# Mutations in a minibinder against a Nostocaceae HPt domain-containing protein

The target is an HPt domain-containing protein from Nostocaceae.

Target sequence: MDEISKAEVLSNVLDAIALNELKDTICNNIVEEFIQIIDTYLEDTPQRLRSLSNAIIHGNAKTLQLEAHSLKSSSAIVGAKKLSLLCKQLEKLGRDGNINDAVLLVSQAMAEYVQVEAALQWECKVQHS

Starting minibinder sequence: MLTPREQFAVVIRGLFRTLKGTSQREALGPEVRPRAAQEEDARIAEALEDRLDELRIQLWGVA

Here is the predicted structure of the unmutated complex.
């Protein structure tokens, strides 16, 4: 896959406007800070997704709400817009005490994270070039 | 004096610094780090996330 094709795939997964704001405004064009934020997100998010699944298994709507809110926040910042929207829905379901409808959304969030992880790893690889 | 947009950037950097610290301590295991520090990091992260929500309302009018 050439560089142009990879850039086109990444633009469909990550919000380019949010990602550029992270690089330029938030990190002040300091590449190491950008990479550290992305690495932190990639390390934190699998733990969050496991917590969402565990909240569903244990019927803990409050934990579902709080963990979804957290993941919504961090996902929006790194440009993972679809994942953030799924987390916004999960947050609402947790607030409403609706565990049953959350099962499918957590599965969709996990599937979306696979693509987000690959896209963010590519972004970090491009920064090293 | 920081503008709301500058405050937003500061809070984001603080949030990810807190998350990095939490992830580093989690990798070391519970016997290495105190439980009180782990709980404090969680409270700090939640407060920063709430502050981001407030700033989003100020900047873009989103509930």
């Amino acid at each position: 896959m050439d560089e142009i094709s990879k850039a086109e795939v990444l633009s469909n997964v990550l919000d380019a406007i949010a990602l550029n704001e992270l690089k330029d405004t938030i990190c002040n064009n300091i590449v190491e800070e950008f990479i550290q934020i992305i690495d932190t997100y990639l390390e934190d998010t699998p733990q969050r997704l496991r917590s969402l699944s565990n909240a569903i298994i244990h019927g803990n709507a409050k934990t579902l709400q709080l963990e979804a809110h957290s993941l919504k926040s961090s996902s929006a910042i790194v440009g993972a817009k679809k994942l953030s929207l799924l987390c916004k829905q999960l947050e609402k379901l947790g607030r409403d005490g609706n565990i049953n409808d959350a099962v499918l959304l957590v599965s969709q969030a996990m599937a979306e994270y696979v693509q987000v992880e690959a896209a963010l790893q590519w972004e970090c690889k491009v920064q090293h070039s | 004096m920081l503008t709301p947009r500058e405050q937003f950037a500061v809070v984001i950097r603080g949030l990810f610094r807190t998350l990095k610290g939490t992830s580093q301590r989690e990798a070391l295991g519970p016997e290495v780090r105190p439980r009180a520090a782990q709980e404090e990091d969680a409270r700090i992260a939640e407060a920063l996330e709430d502050r981001l929500d407030e700033l989003r309302i100020q900047l873009w009018g989103v509930a």

All structures and binding outcomes described here are computational predictions, and none has been measured in an assay.

## F16L+E46V

F16L+E46V is predicted to weaken binding greatly relative to the template, meaning the best design so far, which here is the starting sequence. Binder F16, on helix 1, sits against target I37, T40, Y41, S74 and I77, whereas binder E46, on helix 2, only grazes target L66. The candidate cannot be placed reliably on the target. Loss of the aromatic ring is the likelier cause, although the two mutations are not separated, and neither is kept.

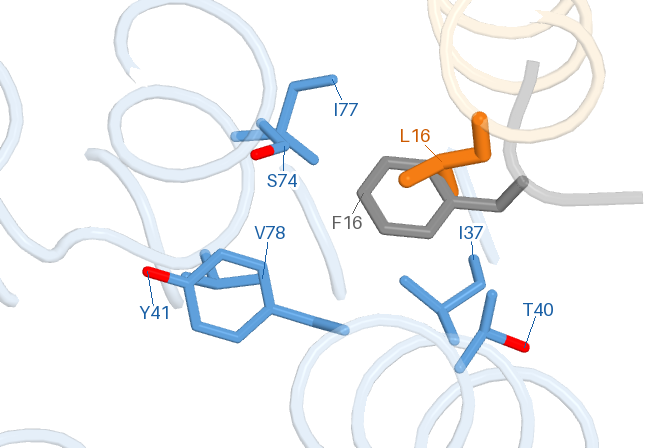
F16L is shown with the old side chain in gray, the new one in orange, and target I37, T40, Y41, S74, I77 and V78 in blue. Each close-up shows one of several predicted models, with close polar atoms joined by dashes; only those that persist from model to model count as bonds in the text.

## L52I

L52I is predicted to strengthen binding and enters the template. Leucine and isoleucine at this helix 2 position both make only marginal contact with target I77. The mutation moves a hydrophobic branch closer to the backbone, but the contacts do not explain the gain.

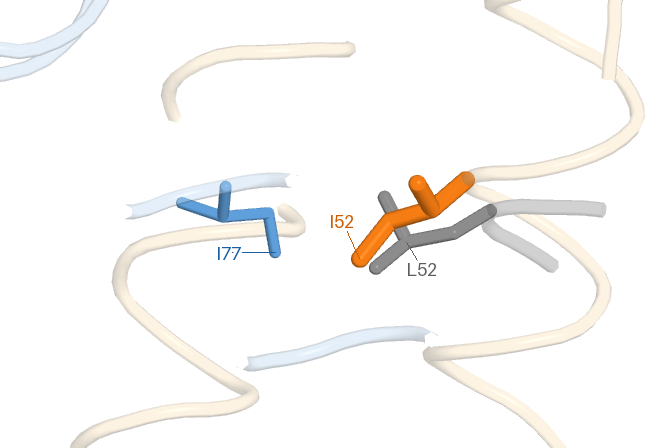
L52I is shown beside target I77.

## F16Y

F16Y is expected to hurt severely, so the template retains F16. Tyrosine adds just a hydroxyl to the ring lodged among target I37, T40, Y41, S74 and I77, yet no dependable binding mode emerges. This largely nonpolar pocket probably lacks either the room or a hydrogen-bond partner for that hydroxyl.

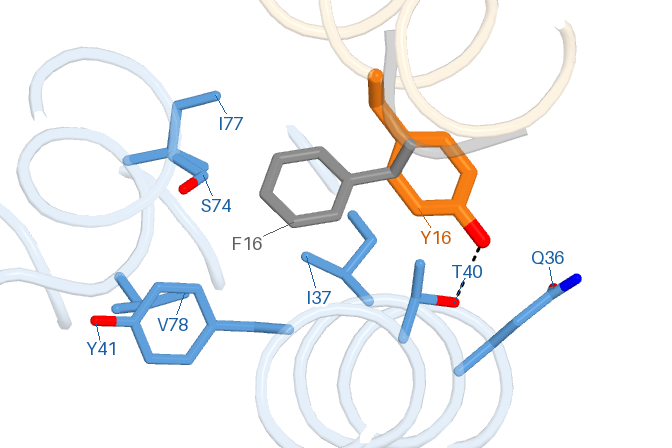
F16Y is shown among target Q36, I37, T40, Y41, S74, I77 and V78.

## I12S

I12S is predicted to strengthen binding greatly and is carried forward. On helix 1, serine touches the same target residues as isoleucine, I26 and I77. Elsewhere, binder A9 now meets target T25, binder R13 settles against target I26, and binder D53 forms a salt bridge with target K72, while binder E26 leaves target Q47. A plausible reading is that isoleucine is too bulky here despite its hydrophobic neighbors, and that a small residue lets both helices seat more closely.

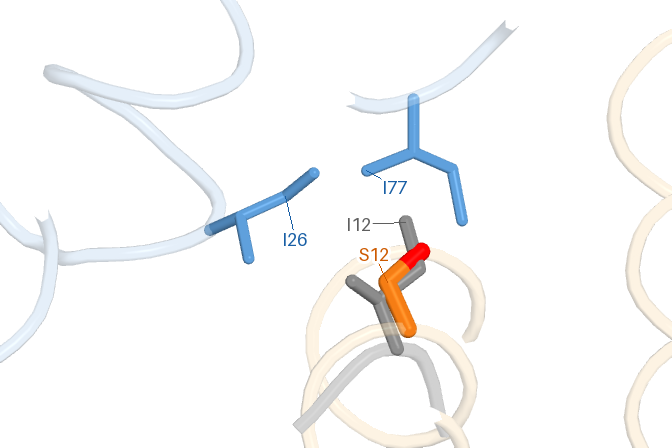
I12S is shown with target I26 and I77.

## R56F

With R56F, binding is predicted to weaken, and the mutation is dropped. Both side chains rest against target A76 from helix 2, so the contacts offer no clear cause. A flexible, charged arginine may suit this acidic target better than a rigid, neutral ring.

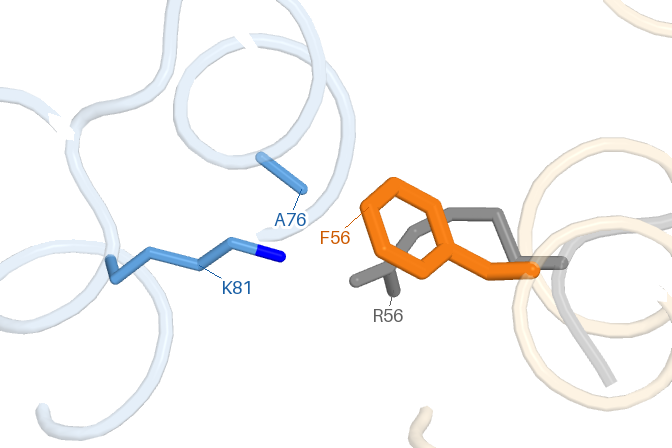
R56F is shown near target A76 and K81.

## A9T

A9T is expected to hurt, leaving the template unchanged. Alanine on helix 1 fits against target T25 and I26, while threonine retains only I26. Its larger, β-branched side chain may fit poorly where the helices approach each other, and it is also less favorable in a helix.

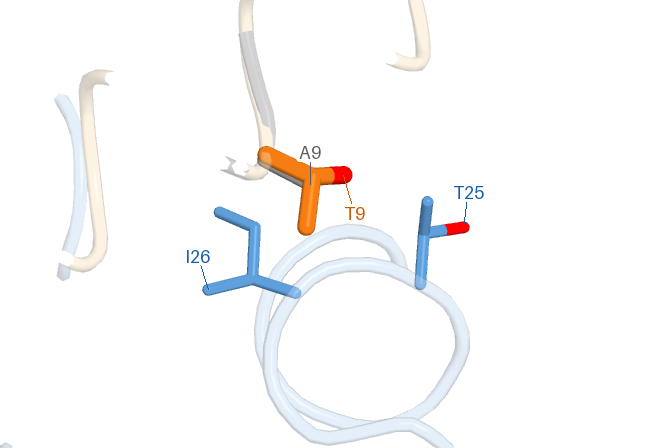
A9T is shown opposite target T25 and I26.

## K20R+I52V

K20R+I52V leaves predicted binding about the same and is not adopted. Binder K20, on helix 1, only brushes target Q36 and T40, whereas arginine lies against Q36 and hydrogen-bonds to it. Valine at binder position 52 preserves the contact with target I77. Either both conservative mutations matter little or their effects cancel.

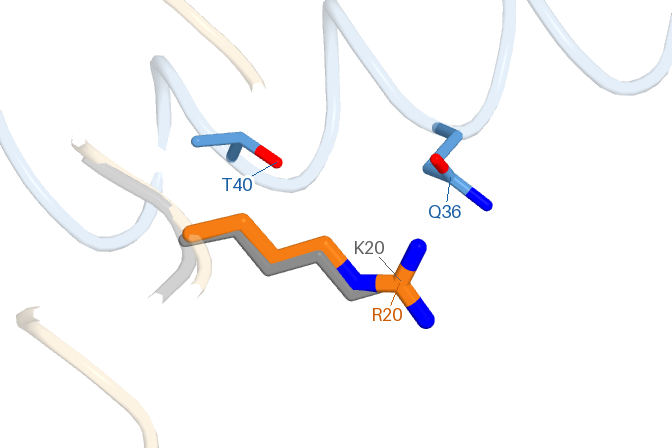
K20R is shown with target Q36 and T40.

## K20T+D50S

The pair K20T+D50S is predicted to weaken binding and is set aside. Binder T20 meets target T40 and D44, while binder S50, on helix 2, loses the aspartate's faint contact with target H69. The binder also shifts: its F8 gains target E21 and T25, and its L15 gains target I77. In exchange, binder R5 loses its salt bridge to target E21, and binder A9 and S12 part from target T25 and I77, respectively. The altered seating may account for the loss, but it cannot be assigned to either mutation.

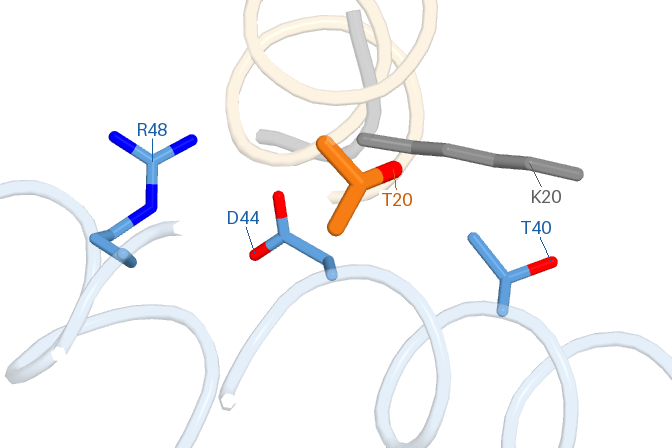
K20T is shown with target T40, D44 and R48, with the old binder superimposed on the new pose.

## A9N

For A9N, the prediction is weaker binding, so alanine stays. Asparagine still touches target T25 and I26, but binder R13, one helical turn away, no longer rests against I26. The larger polar side chain may hold this stretch of helix 1 slightly off the target.

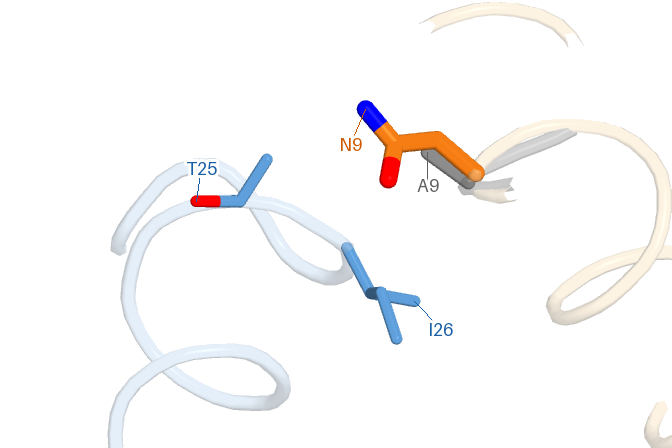
A9N is shown beside target T25 and I26.

## A9W

A9W is expected to hurt greatly and is not retained. Tryptophan keeps the contacts with target T25 and I26, and binder R13 even gains a salt bridge to target E33, so the contacts alone do not explain the result. Taken with A9T and A9N, it suggests limited space at position 9, where the largest replacement costs the most.

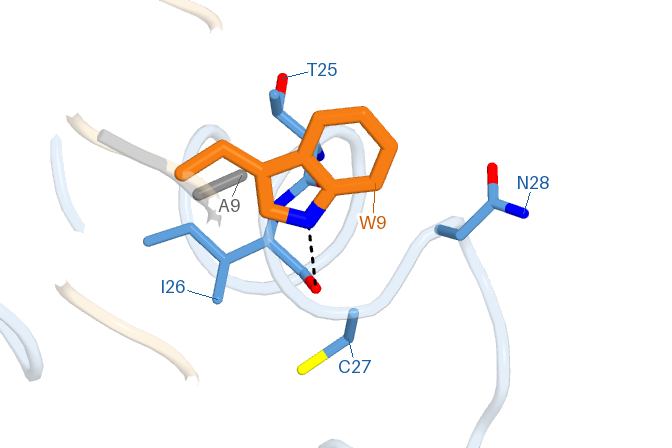
A9W is shown with target T25, I26, C27 and N28.

## K20S+D50P

K20S+D50P is predicted to weaken binding sharply, and the template stands. The original residues make only glancing contacts, binder K20 with target Q36 and T40 and binder D50 with target H69, yet the candidate has no reliable placement. Proline lacks a backbone amide hydrogen and may disrupt helix 2, although a contribution from K20S cannot be excluded.

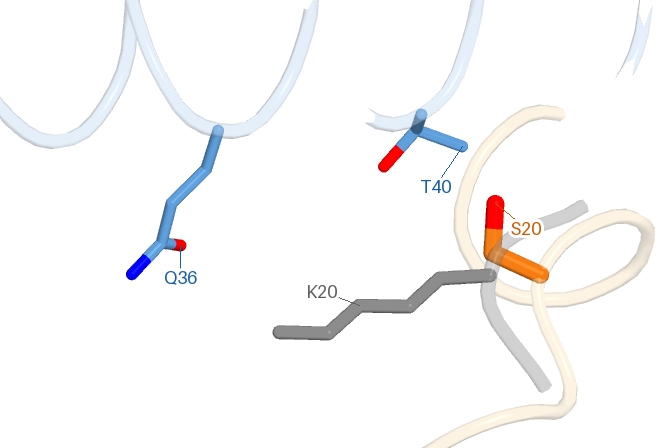
K20S is shown near target Q36 and T40, with the candidate superimposed on the earlier design's pose.

## S23R+D50N

S23R+D50N is expected to help, and both mutations join the template. Binder S23, on helix 1, scarcely reaches target E43. Arginine extends along target E43, D44 and Q47 and forms a salt bridge with D44, though it also approaches the positive charge of target R48. Binder N50, like the aspartate before it, only skims target H69. A longer reach into this acidic patch is a plausible source of the gain, but removing the negative charge at position 50 could also contribute.

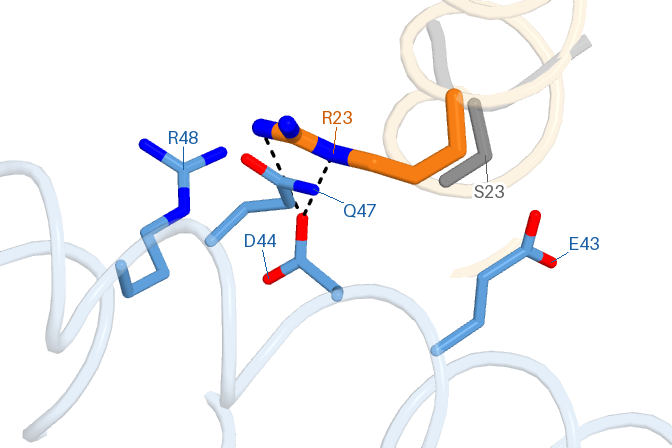
S23R is shown with target E43, D44, Q47 and R48.

## L19V+D53N

Together, L19V+D53N are predicted to weaken binding, and neither is kept. Valine on helix 1 retains the leucine's contact with target D44 and adds T40. On helix 2, binder D53 hydrogen-bonds to target H69 and pairs with the charge of target K72, whereas asparagine only grazes these two and S73. Binder E49 and N50 pick up contacts with target H69, binder R23 trades packing against target E43 and D44 for a hydrogen bond to Q47, and binder F16 loses target V78. The missing salt bridge is a reasonable explanation, though this candidate does not isolate it.

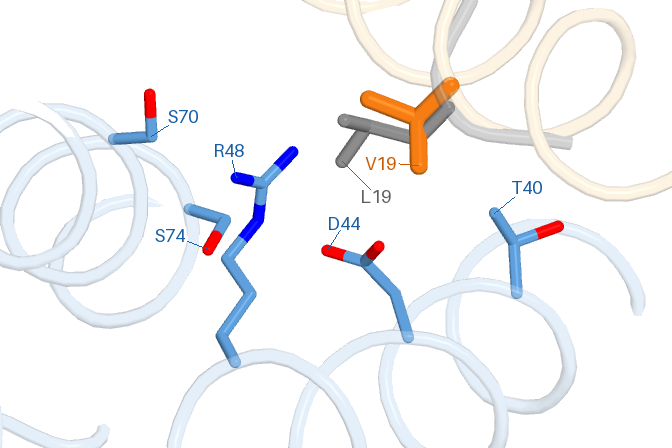
L19V is shown among target T40, D44, R48, S70 and S74.

## S12A+K20R

S12A+K20R is expected neither to help nor to hurt appreciably, so the template is unchanged. Alanine touches target I26 and I77 as serine does. Binder R20 again hydrogen-bonds to target Q36, and binder R23 adds a hydrogen bond to target Q47, without net benefit. The tolerance of alanine suggests that small size matters more than the hydroxyl at position 12.

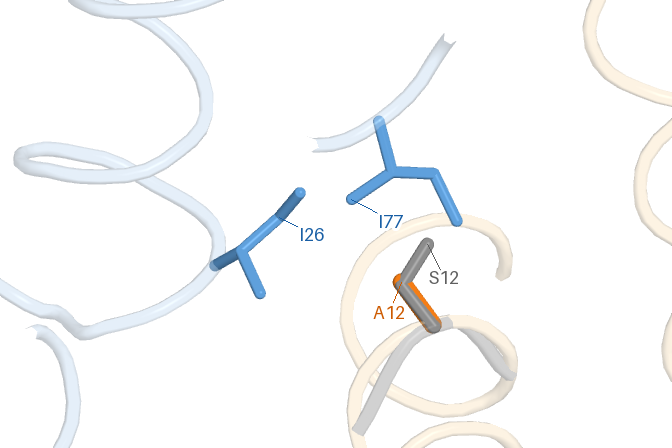
S12A is shown with target I26 and I77.

## F8Y+R33Y

With F8Y+R33Y, binding is predicted to strengthen, and the candidate becomes the template. Tyrosine at position 8 of helix 1 lies against target I26, as phenylalanine does. Binder position 33 is in a loop and has no persistent target contact with either side chain. The contacts do not reveal why the pair helps or which mutation is responsible.

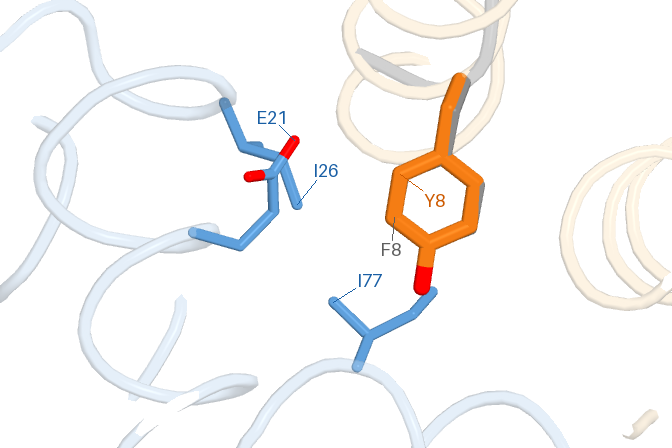
F8Y is shown near target E21, I26 and I77.

## L19E+R23A

L19E+R23A is expected to hurt severely and is discarded. In the template, binder L19 and R23 both lie against target D44. In the candidate, A23 makes no lasting contact, and the binder adopts a different pose in which its E19 hydrogen-bonds to target H69 and S73. Placing a carboxylate beside target D44 while removing the neighboring positive charge probably makes the original arrangement unfavorable.

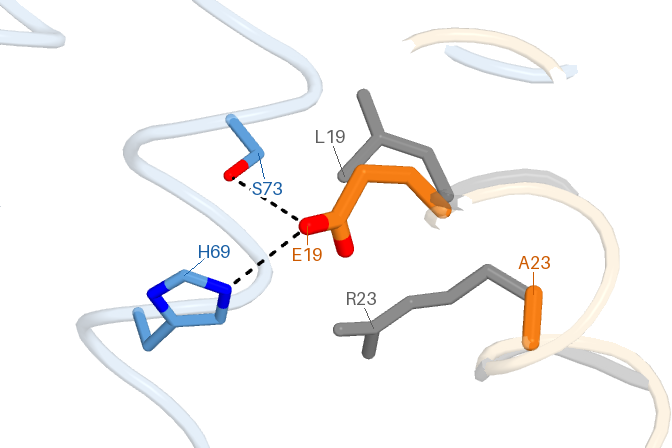
L19E+R23A is shown with target H69 and S73, with the old binder superimposed on the new pose.

## R23K+E46I

R23K+E46I makes little difference to predicted binding and is not carried forward. Lysine keeps target E43 and hydrogen-bonds to Q47 but lacks the salt bridge to D44, and binder I46 loses the glutamate's marginal contact with target L66. The hydrogen bond to target H69 passes from binder D53 to N50, and binder F16 loses target V78. Unless E46I compensates, the salt bridge from position 23 appears dispensable.

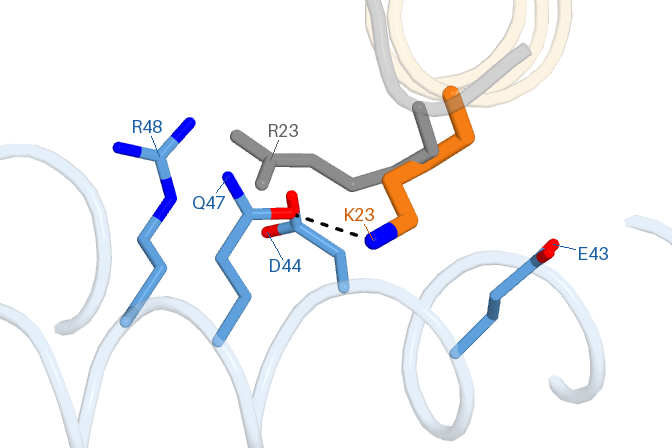
R23K is shown with target E43, D44, Q47 and R48.

## D53Y

D53Y is predicted to weaken binding, so the template keeps aspartate. Tyrosine only brushes target K72, giving up both the salt bridge to it and the hydrogen bond to target H69. New contacts from binder E49 and N50 to H69 apparently do not make up the difference. This single mutation agrees with L19V+D53N in suggesting that a carboxylate suits position 53.

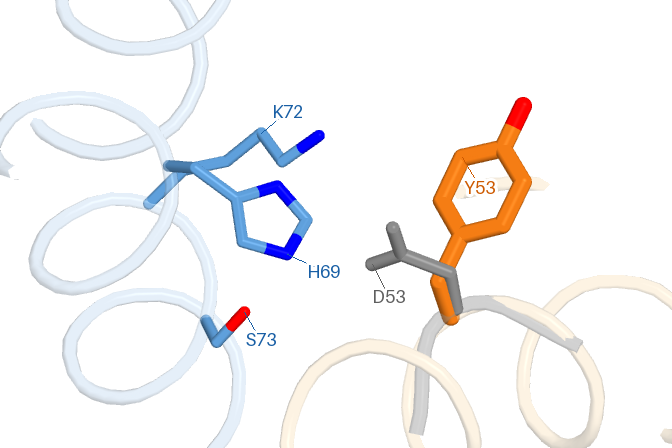
D53Y is shown beside target H69, K72 and S73.

## R23Q+N50L

For R23Q+N50L, predicted binding is essentially unchanged, and the template is retained. Glutamine gives up the salt bridge to target D44 but still touches target E43 and hydrogen-bonds to the backbone of target T40. Binder L50 makes fuller contact with target H69 than asparagine does, while binder F16 loses target V78. As with lysine, a long polar side chain seems adequate at position 23, although N50L could be masking a cost.

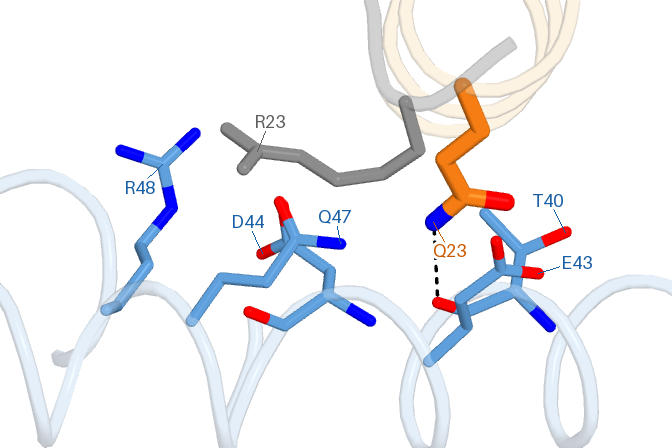
R23Q is shown with target T40, E43, D44, Q47 and R48.

## F8Y+I12S+S23R+R33Y+D50N+L52I

The best design overall is the template obtained with F8Y+R33Y, which also carries L52I, I12S and S23R+D50N. It is predicted to bind far more strongly than the starting minibinder, and its interface is modelled with confidence.

Final sequence: MLTPREQYAVVSRGLFRTLKGTRQREALGPEVYPRAAQEEDARIAEALENRIDELRIQLWGVA

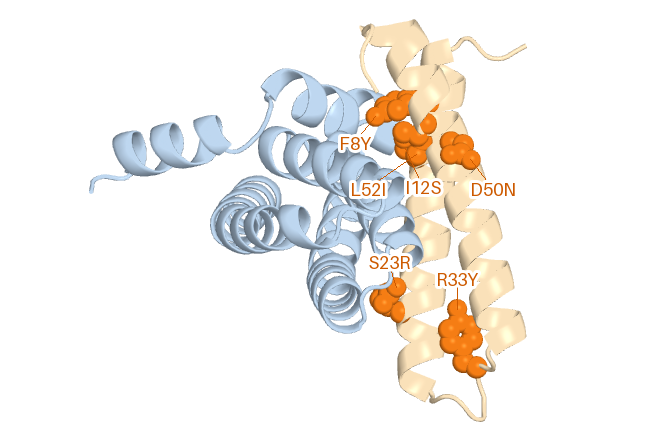
The final complex is shown with the target in pale blue, the binder in pale orange, and the side chains that differ from the start as orange spheres.

On helix 1, the predictions favor phenylalanine at binder position 16, in the pocket formed by target I37, T40, Y41, S74, I77 and V78. They favor small residues facing target T25, I26 and I77: alanine at 9 and serine or alanine at 12. Around these, binder Y8 and R13 engage target I26, and binder R5 pairs with target E21. Near target E43, D44 and Q47, the preferred combination is leucine at 19 and a long polar residue at 23, where arginine, lysine and glutamine fare similarly in the combinations examined.

On helix 2, the predictions favor aspartate at 53 for target H69 and K72, isoleucine over leucine at 52 beside target I77, and arginine over phenylalanine at 56 beside target A76. Binder E49 hydrogen-bonds to target S70 and binder W60 rests against target E21, though neither position is varied.

The predictions disfavor tyrosine and probably leucine at binder position 16, added bulk at 9 or 12, and loss of the carboxylate at 53. On the evidence of paired mutations only, they also disfavor an acid at 19 with alanine at 23, and short polar residues at 20 combined with serine or, especially, proline at 50.